A nanobody against bacterial ribosomal protein uL18

Target, large ribosomal subunit protein uL18: MNHKTRKLSRKIRVSSKVKSVARRPRLHVVRSNKHVYVQIIGGGGKIIASACDVGLKGTKTQKALEVGKIIAGKALKQKVDRIAFDRGAYKFHGRVKAIASGARDAGLQF

Starting binder, a nanobody: QVQLVESGGGLVQAGGSLRLSCAASGSVSRIYMYGWYRQAPGKQRELVAAIDNDGGTQYADSVKGRFTLSRDNAKNTVYLQMNSLKPEDTAVYYCNVWARDVYWGQGTQVTVSS

A model of the two together, with the target as the first chain:
Amino acid sequence: MNHKTRKLSRKIRVSSKVKSVARRPRLHVVRSNKHVYVQIIGGGGKIIASACDVGLKGTKTQKALEVGKIIAGKALKQKVDRIAFDRGAYKFHGRVKAIASGARDAGLQF
Amino acid sequence: QVQLVESGGGLVQAGGSLRLSCAASGSVSRIYMYGWYRQAPGKQRELVAAIDNDGGTQYADSVKGRFTLSRDNAKNTVYLQMNSLKPEDTAVYYCNVWARDVYWGQGTQVTVSS
Repeated sequence: MNHKTRKLSRKIRVSSKVKSVARRPRLHVVRSNKHVYVQIIGGGGKIIASACDVGLKGTKTQKALEVGKIIAGKALKQKVDRIAFDRGAYKFHGRVKAIASGARDAGLQF
Repeated sequence: QVQLVESGGGLVQAGGSLRLSCAASGSVSRIYMYGWYRQAPGKQRELVAAIDNDGGTQYADSVKGRFTLSRDNAKNTVYLQMNSLKPEDTAVYYCNVWARDVYWGQGTQVTVSS
């Protein structure tokens, strides 16, 4: 690696650190074949709320909708009404879409 | 009441390996999912890897092929084998366990030097 390349790489790393900023809480989704697990993770990594479909009744999609409503209710009690929906690598359909719909229906903005 | 004990963190040179463990103890109900998350200074906490009770695994793209998640159901323990470590893997690593309730560990520091 020559000197010019090393200097440029160092400059890029410093700029990236400066761009580390507080972000709005993320509604983070993990999905398995049987279950969905959602958490709202705030700035600094604080866990604001969590919910999953274990123990709920209905189809997987019906349970996912209900999980969305539950997590939104918990967030609103913590005075969090605005989130970023973090679907990760999942496509926005099926159970993931149902979670988002339930959360919006219950009052979360995103 | 469940306690999570994380271990295996530390300082390692780039290219090296570490193995993290997270053991759930106490009144442990059926565990549905283990997860490992990490958070570097100034960054959001991110999912690294997760394993459900059917053995299905997920990995963040940044760790695929380098990290391997496994579990020992008899010991209520999840392991994260971390190979080919990079300075970018430097973070506090947190165990997350989903049973009747949701549990988080206090975190273990992983530092990868150049």

The site spanned several target strands, bearing Arg26, His28, Val30, Arg31, Tyr37, Gln39 and Ser50 to Cys52, together with neighbouring loops. The binder's Trp98, in CDR3, lay across the target's Tyr37, Gln39, Ser50, Ala51 and Cys52. CDR1 also met the target's Tyr37, CDR2 reached from the target's Lys34 to Tyr90, and the framework touched the target's Arg26, His28, Gln39 and Ile47. Residues are numbered sequentially along each chain, not by an antibody scheme.

All structures and binding effects described here were computed, not observed. Each design carried mutations in the binder and was compared with the incumbent, the best design up to that point.

Design 1. As a variant of the starting binder, M33E+W98F was predicted to be a far weaker binder. In CDR1, Met33 had rested against the target's Val30 and Tyr37, while Trp98 had covered a broad patch of strand. The variant could not be placed reliably on the target. A charge in place of a nonpolar chain and a smaller ring in place of the indole could each have spoiled the packing. The starting binder remained the incumbent.

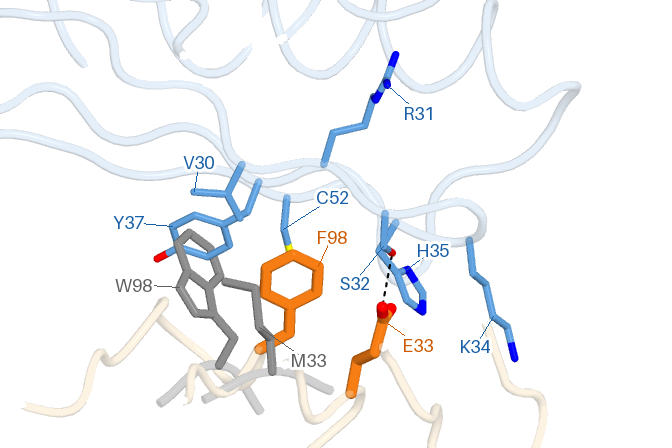
M33E+W98F, with old side chains in gray, new ones in orange and target residues, including Val30, Tyr37 and Cys52, in blue. In every panel, a dashed line is a polar contact in that particular model; only those that persist from model to model count as bonds in the text.

Design 2. In the model, D52K+V102Y appeared to compromise binding severely. Asp52 of CDR2 had sat against the target's Ser32, and Val102 of CDR3 had grazed the target's Gln39 and Ser50. No dependable arrangement emerged for the variant, which was dropped. Lysine may have been unwelcome near the target's basic Arg31 and Lys34, or tyrosine too bulky at the rim.

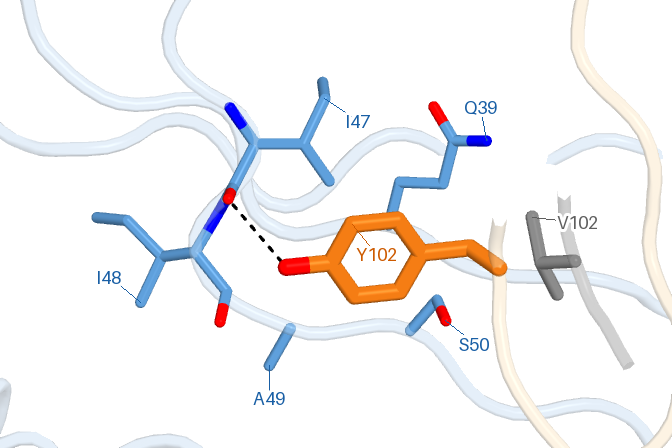
V102Y beside the target's Gln39, Ile47 and Ser50.

Design 3. Y32E+N96G was likely a major setback for binding. The ring of Tyr32 in CDR1 had leaned on the target's Tyr37 and Val54, and Asn96 in CDR3 had hydrogen-bonded to the target's Gln39. Glutamate is a poor substitute on a largely nonpolar patch, and glycine has no side chain to offer. Either may have contributed, but the variant's position on the target was too uncertain to tell, and it was discarded.

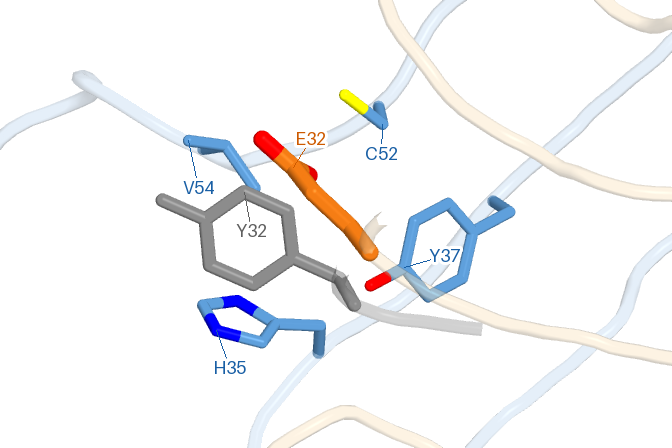
Y32E near the target's Tyr37 and Val54.

Design 4. With D54F+N96A, the binder was expected to hold the target far less avidly. Asp54 in CDR2 had packed against the target's Lys34 and formed a salt bridge with it. Phenylalanine could not supply that charge, nor could alanine reproduce the hydrogen bond from Asn96 to the target's Gln39. Without a trustworthy model of the complex, the cause stayed unresolved, and the incumbent stood.

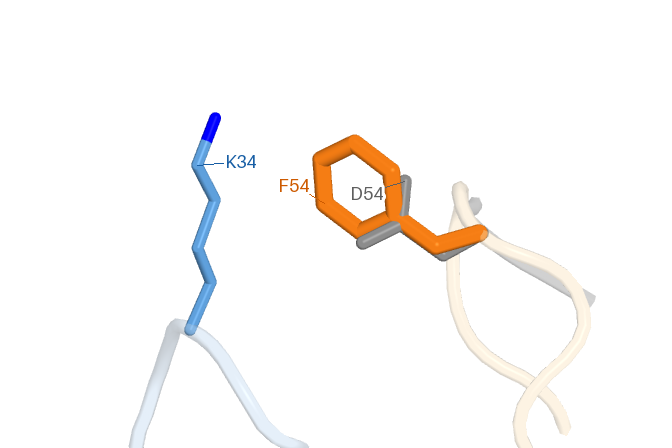
D54F beside the target's Lys34.

Design 5. The Y32H+N53E variant showed greatly improved predicted binding. His32 kept the packing that tyrosine had made with the target's Tyr37 and Val54. In CDR2, Asn53 had lacked a lasting contact, whereas Glu53 formed a salt bridge with the target's Lys34. The binder's Trp98 also reached the target's Val38. Against these gains, the binder's Met33 left the target's Val30, and the binder's Gln44 and Asn96 lost their hydrogen bonds to the target's Arg26 and Gln39, respectively. Extra negative charge beside a lysine was a plausible benefit, although neither mutation was tested alone. Both were carried forward in the new incumbent.

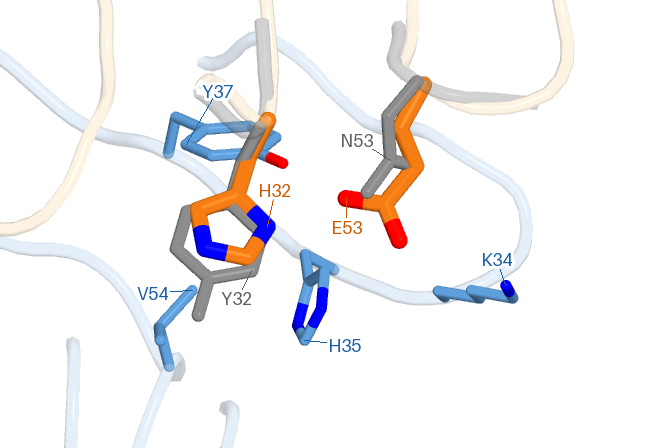
Y32H+N53E with the target's Lys34, His35, Tyr37 and Val54.

Design 6. The binder was changed by S29G+V102A, and the computed consequence was a clear enhancement of binding. Position 29 in CDR1 made no persistent contact as serine or glycine, and Ala102 brushed the target's Gln39 and Ser50 just as valine had. Elsewhere, the binder's Asn96 regained its hydrogen bond to the target's Gln39, while the binder's Arg30 came near the target's Lys34, a normally unfavorable pairing of like charges. The mutated residues' own contacts did not explain the gain, though the loops may have settled differently. This design became the incumbent, retaining Y32H+N53E.

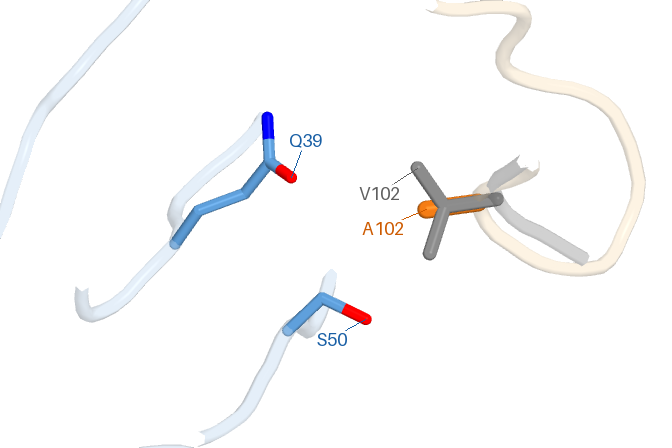
V102A next to the target's Gln39 and Ser50.

Design 7. As a variant of the incumbent, D54N+A99V was predicted to be about as effective a binder. Asn54 gave up the salt bridge to the target's Lys34 and found no stable replacement. In CDR3, Val99 kept alanine's slight contact with the target's Cys52 and extended it to the target's Val54, against which the binder's Arg100 now packed. Either the salt bridge was worth little, as exposed ones often are, or the added packing offset its loss. Neither mutation was kept.

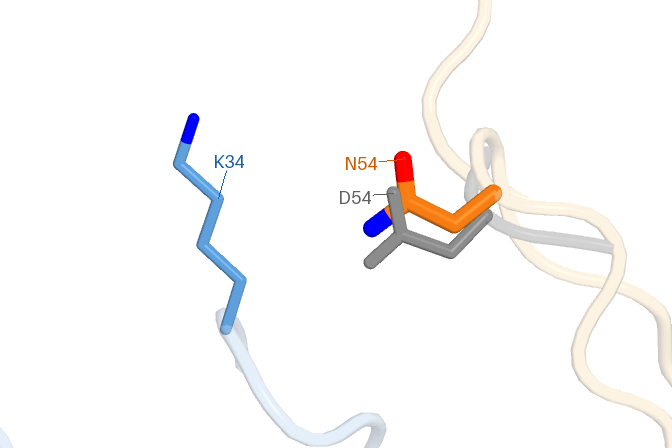
D54N beside the target's Lys34.

Design 8. By the calculation, H32Y+Y34M appeared roughly neutral for binding. The restored Tyr32 lay against the target's Tyr37 and Val54, as histidine had, and also reached the target's His35. Position 34 in CDR1 had no regular partner on the target before or after. Either ring therefore seemed acceptable at position 32, which cautioned against crediting histidine alone for design 5. The incumbent was retained.

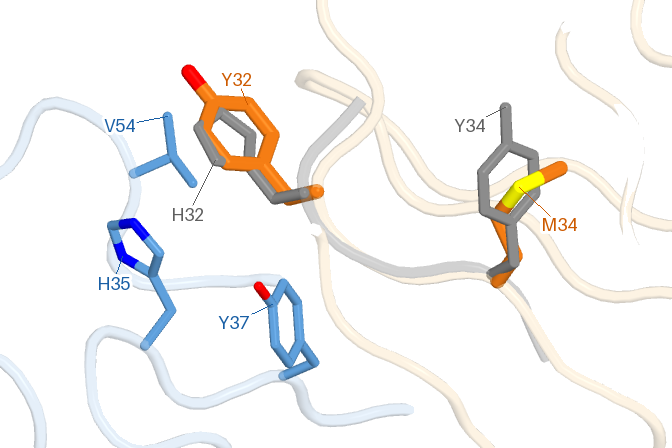
H32Y+Y34M with the target's His35, Tyr37 and Val54.

Design 9. D52G+A102R was likely a severe setback for binding. Glycine removed the side chain that had met the target's Ser32, and arginine put a long, charged chain where Ala102 had only skimmed the target's Gln39 and Ser50. The variant had no convincing placement and was rejected. As in design 2, loss of Asp52 coincided with bulk at position 102, so the two explanations could not be separated.

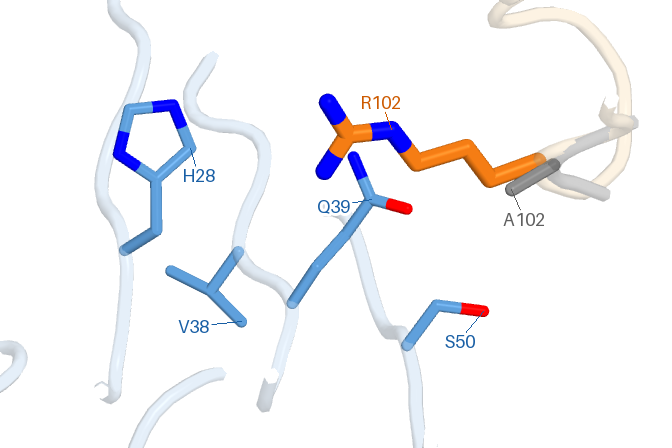
A102R near the target's His28, Gln39 and Ser50, with the variant superimposed on the earlier design's pose.

Design 10. With D54E+Q58W, the binder was expected to engage the target much less avidly. Glu54 preserved the salt bridge to the target's Lys34. Gln58 in CDR2, however, had hydrogen-bonded to the target's Tyr90 and the backbone of its Arg31, and Trp58 merely rested against the target's Ala89. The loss of those bonds was the likelier cause, since an indole cannot both donate and accept as an amide does. The incumbent stood.

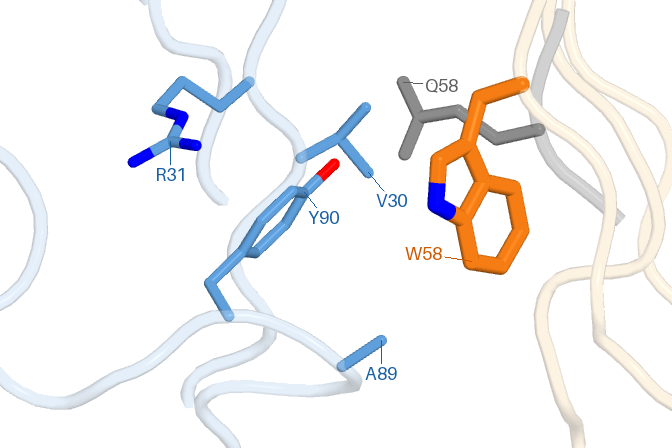
Q58W among the target's Val30, Arg31, Ala89 and Tyr90.

Design 11. The H32I+N96L variant showed reduced binding in the model. Ile32 still packed against the target's Tyr37 and Val54 and added a backbone hydrogen bond to that tyrosine. Leu96, similar in size to asparagine but nonpolar, lost the hydrogen bond to the target's Gln39 and scarcely reached it. The binder's Asp52, Glu53 and Asp101 gained hydrogen bonds to the target's Ser32, His35 and Ser50, respectively, yet these did not compensate. Leucine may have suited its polar neighbour poorly, though a cost from isoleucine could not be excluded. The design was set aside.

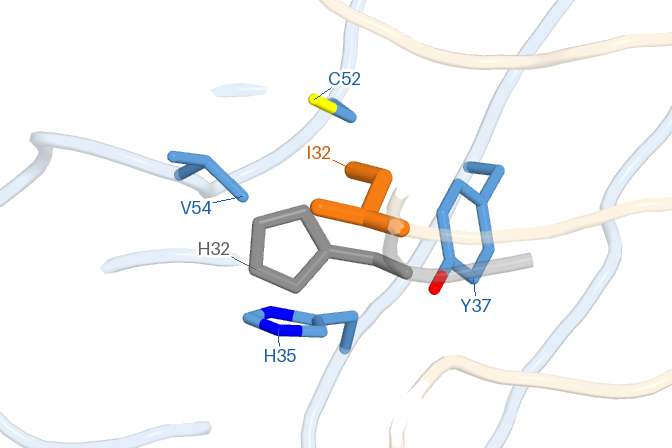
H32I with the target's His35, Tyr37, Cys52 and Val54.

Design 12. The mutations E53S+W98M were introduced, and the predicted result was impaired binding. Glu53 had by now been only in light contact with the target's Lys34, His35 and Tyr37, and Ser53 grazed the tyrosine alone. Met98 held on to the target's Tyr37 and Gln39 but no longer covered Ser50 to Cys52. The binder shifted, bringing its His32 against the target's Cys52 and parting its Arg45 from the target's Gly45. Its Asp52 traded packing on the target's Ser32 for hydrogen bonds to that serine and the target's Tyr37, and its Arg30 withdrew from the target's Lys34. A flexible chain probably anchored the binder less well than a broad indole, although the lost charge may also have mattered. Neither mutation was adopted.

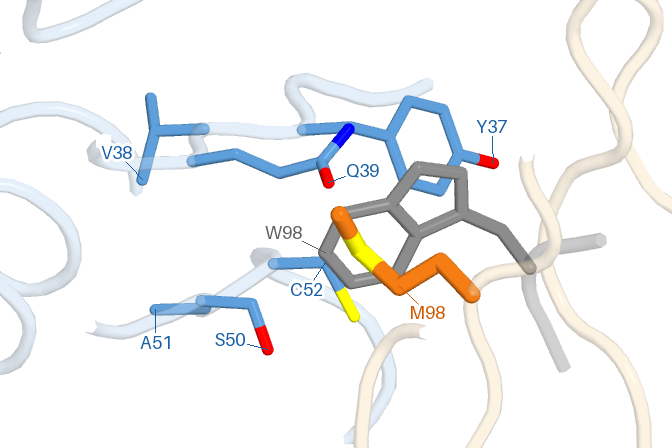
W98M over the target's Tyr37, Gln39 and Ser50 to Cys52.

Design 13. Relative to the incumbent, D54Y+N96Q was computed to be a weaker binder. Tyr54 replaced the salt bridge with packing and a hydrogen bond to the target's Lys34, from which the binder's Arg30 moved away. Gln96 still bonded to the target's Gln39, and the binder's framework Tyr37 began to do so. However, the binder's Trp98 lost its packing against that glutamine, and the binder's Trp104 lost its hydrogen bond to it. The longer chain at position 96 may have disturbed this cluster. The incumbent was unchanged.

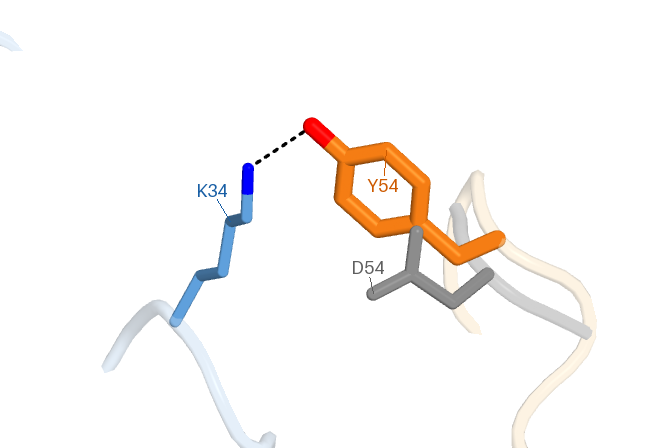
D54Y beside the target's Lys34.

Design 14. In the prediction, N96Y+R100Y appeared to compromise binding badly. Tyr96 packed against the target's Gln39 and hydrogen-bonded to it, while Tyr100 in CDR3 lost arginine's faint contact with the target's Cys52. The binder's Asp54 gained packing on the target's Lys34. As in design 13, the binder's Tyr37 bonded to the target's Gln39, while the binder's Trp98 lost its packing there and Trp104 its hydrogen bond. The recurrence suggested that a larger residue 96 could keep its own bond at its neighbours' expense. The variant was discarded.

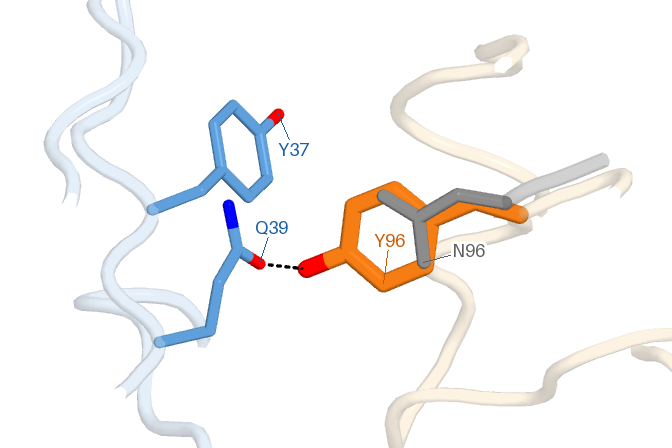
N96Y with the target's Tyr37 and Gln39.

Design 15. E53D+A99L likely made little difference to binding. The shorter Asp53 stayed marginally in touch with the target's Lys34 but no longer reached the target's His35 or Tyr37. Leu99 grazed the target's Cys52 and Val54, where alanine had grazed only the cysteine. These peripheral positions seemed to tolerate either acid and a larger aliphatic chain, respectively. The incumbent was kept.

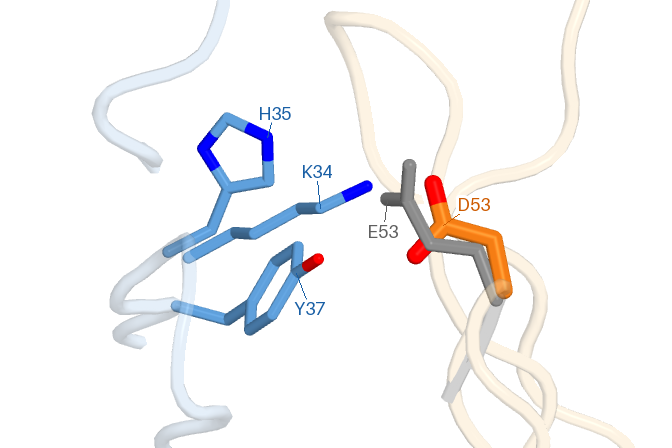
E53D near the target's Lys34, His35 and Tyr37.

Design 16. With Q58A+N96T, the binder was expected to bind far less avidly. Ala58 lost the hydrogen bonds to the target's Arg31 backbone and Tyr90, and Thr96 made no lasting contact with the target's Gln39. The binder's Trp98 also lifted away from the target's Ser50, Ala51 and Cys52. Removing polar anchors from separate loops may have loosened the whole interface, and the mutations were not kept.

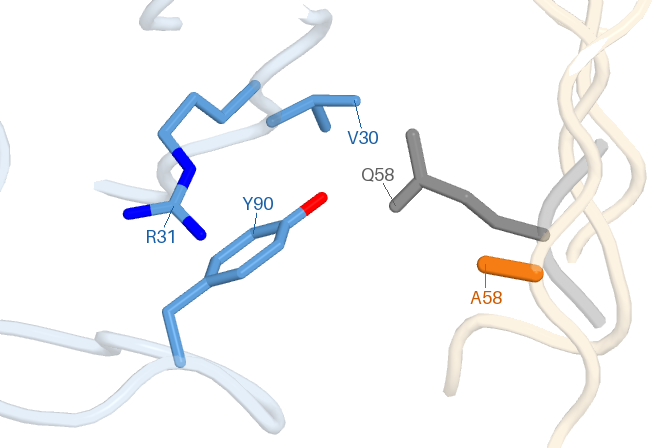
Q58A near the target's Val30, Arg31 and Tyr90.

The best binder overall was design 6, which carried S29G+Y32H+N53E+V102A. Its interface was modelled with confidence, and it was predicted to bind far better than the starting nanobody.

Final sequence: QVQLVESGGGLVQAGGSLRLSCAASGSVGRIHMYGWYRQAPGKQRELVAAIDEDGGTQYADSVKGRFTLSRDNAKNTVYLQMNSLKPEDTAVYYCNVWARDAYWGQGTQVTVSS

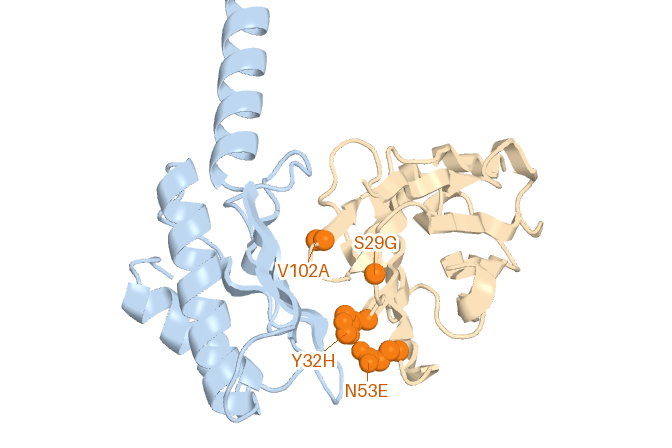
The final complex, with the target in pale blue, the binder in pale orange and side chains that differ from the start as orange spheres.

Because mutations always came in pairs, the preferences of single positions remained inferences. The predictions favored a binder with tryptophan at 98, spread from the target's Tyr37 and Gln39 to Ser50, Ala51 and Cys52. They favored a compact amide at 96, leaving room for the binder's Trp98 and Trp104 around the target's Gln39, and glutamine at 58 to bond with the target's Arg31 backbone and Tyr90. Histidine or tyrosine at 32 and methionine at 33 suited the surface around the target's Tyr37. The binder's framework Tyr37, Gln44 and Arg45 supported the interface but were never varied.

Near the target's Ser32 and Lys34, the predictions favored an acid-rich CDR2, with aspartate at 52 and either acid at 53, although the salt bridge from position 54 did not appear indispensable. Glycine at 29 and alanine at 102 accompanied a gain, and position 99 tolerated larger aliphatic chains without evident benefit. The changes to avoid, each seen only in designs predicted to bind worse, were acids at 32 or 33, aromatics at 54, bulk at 102, and the tested replacements of Asp52, Gln58, Asn96 and Trp98.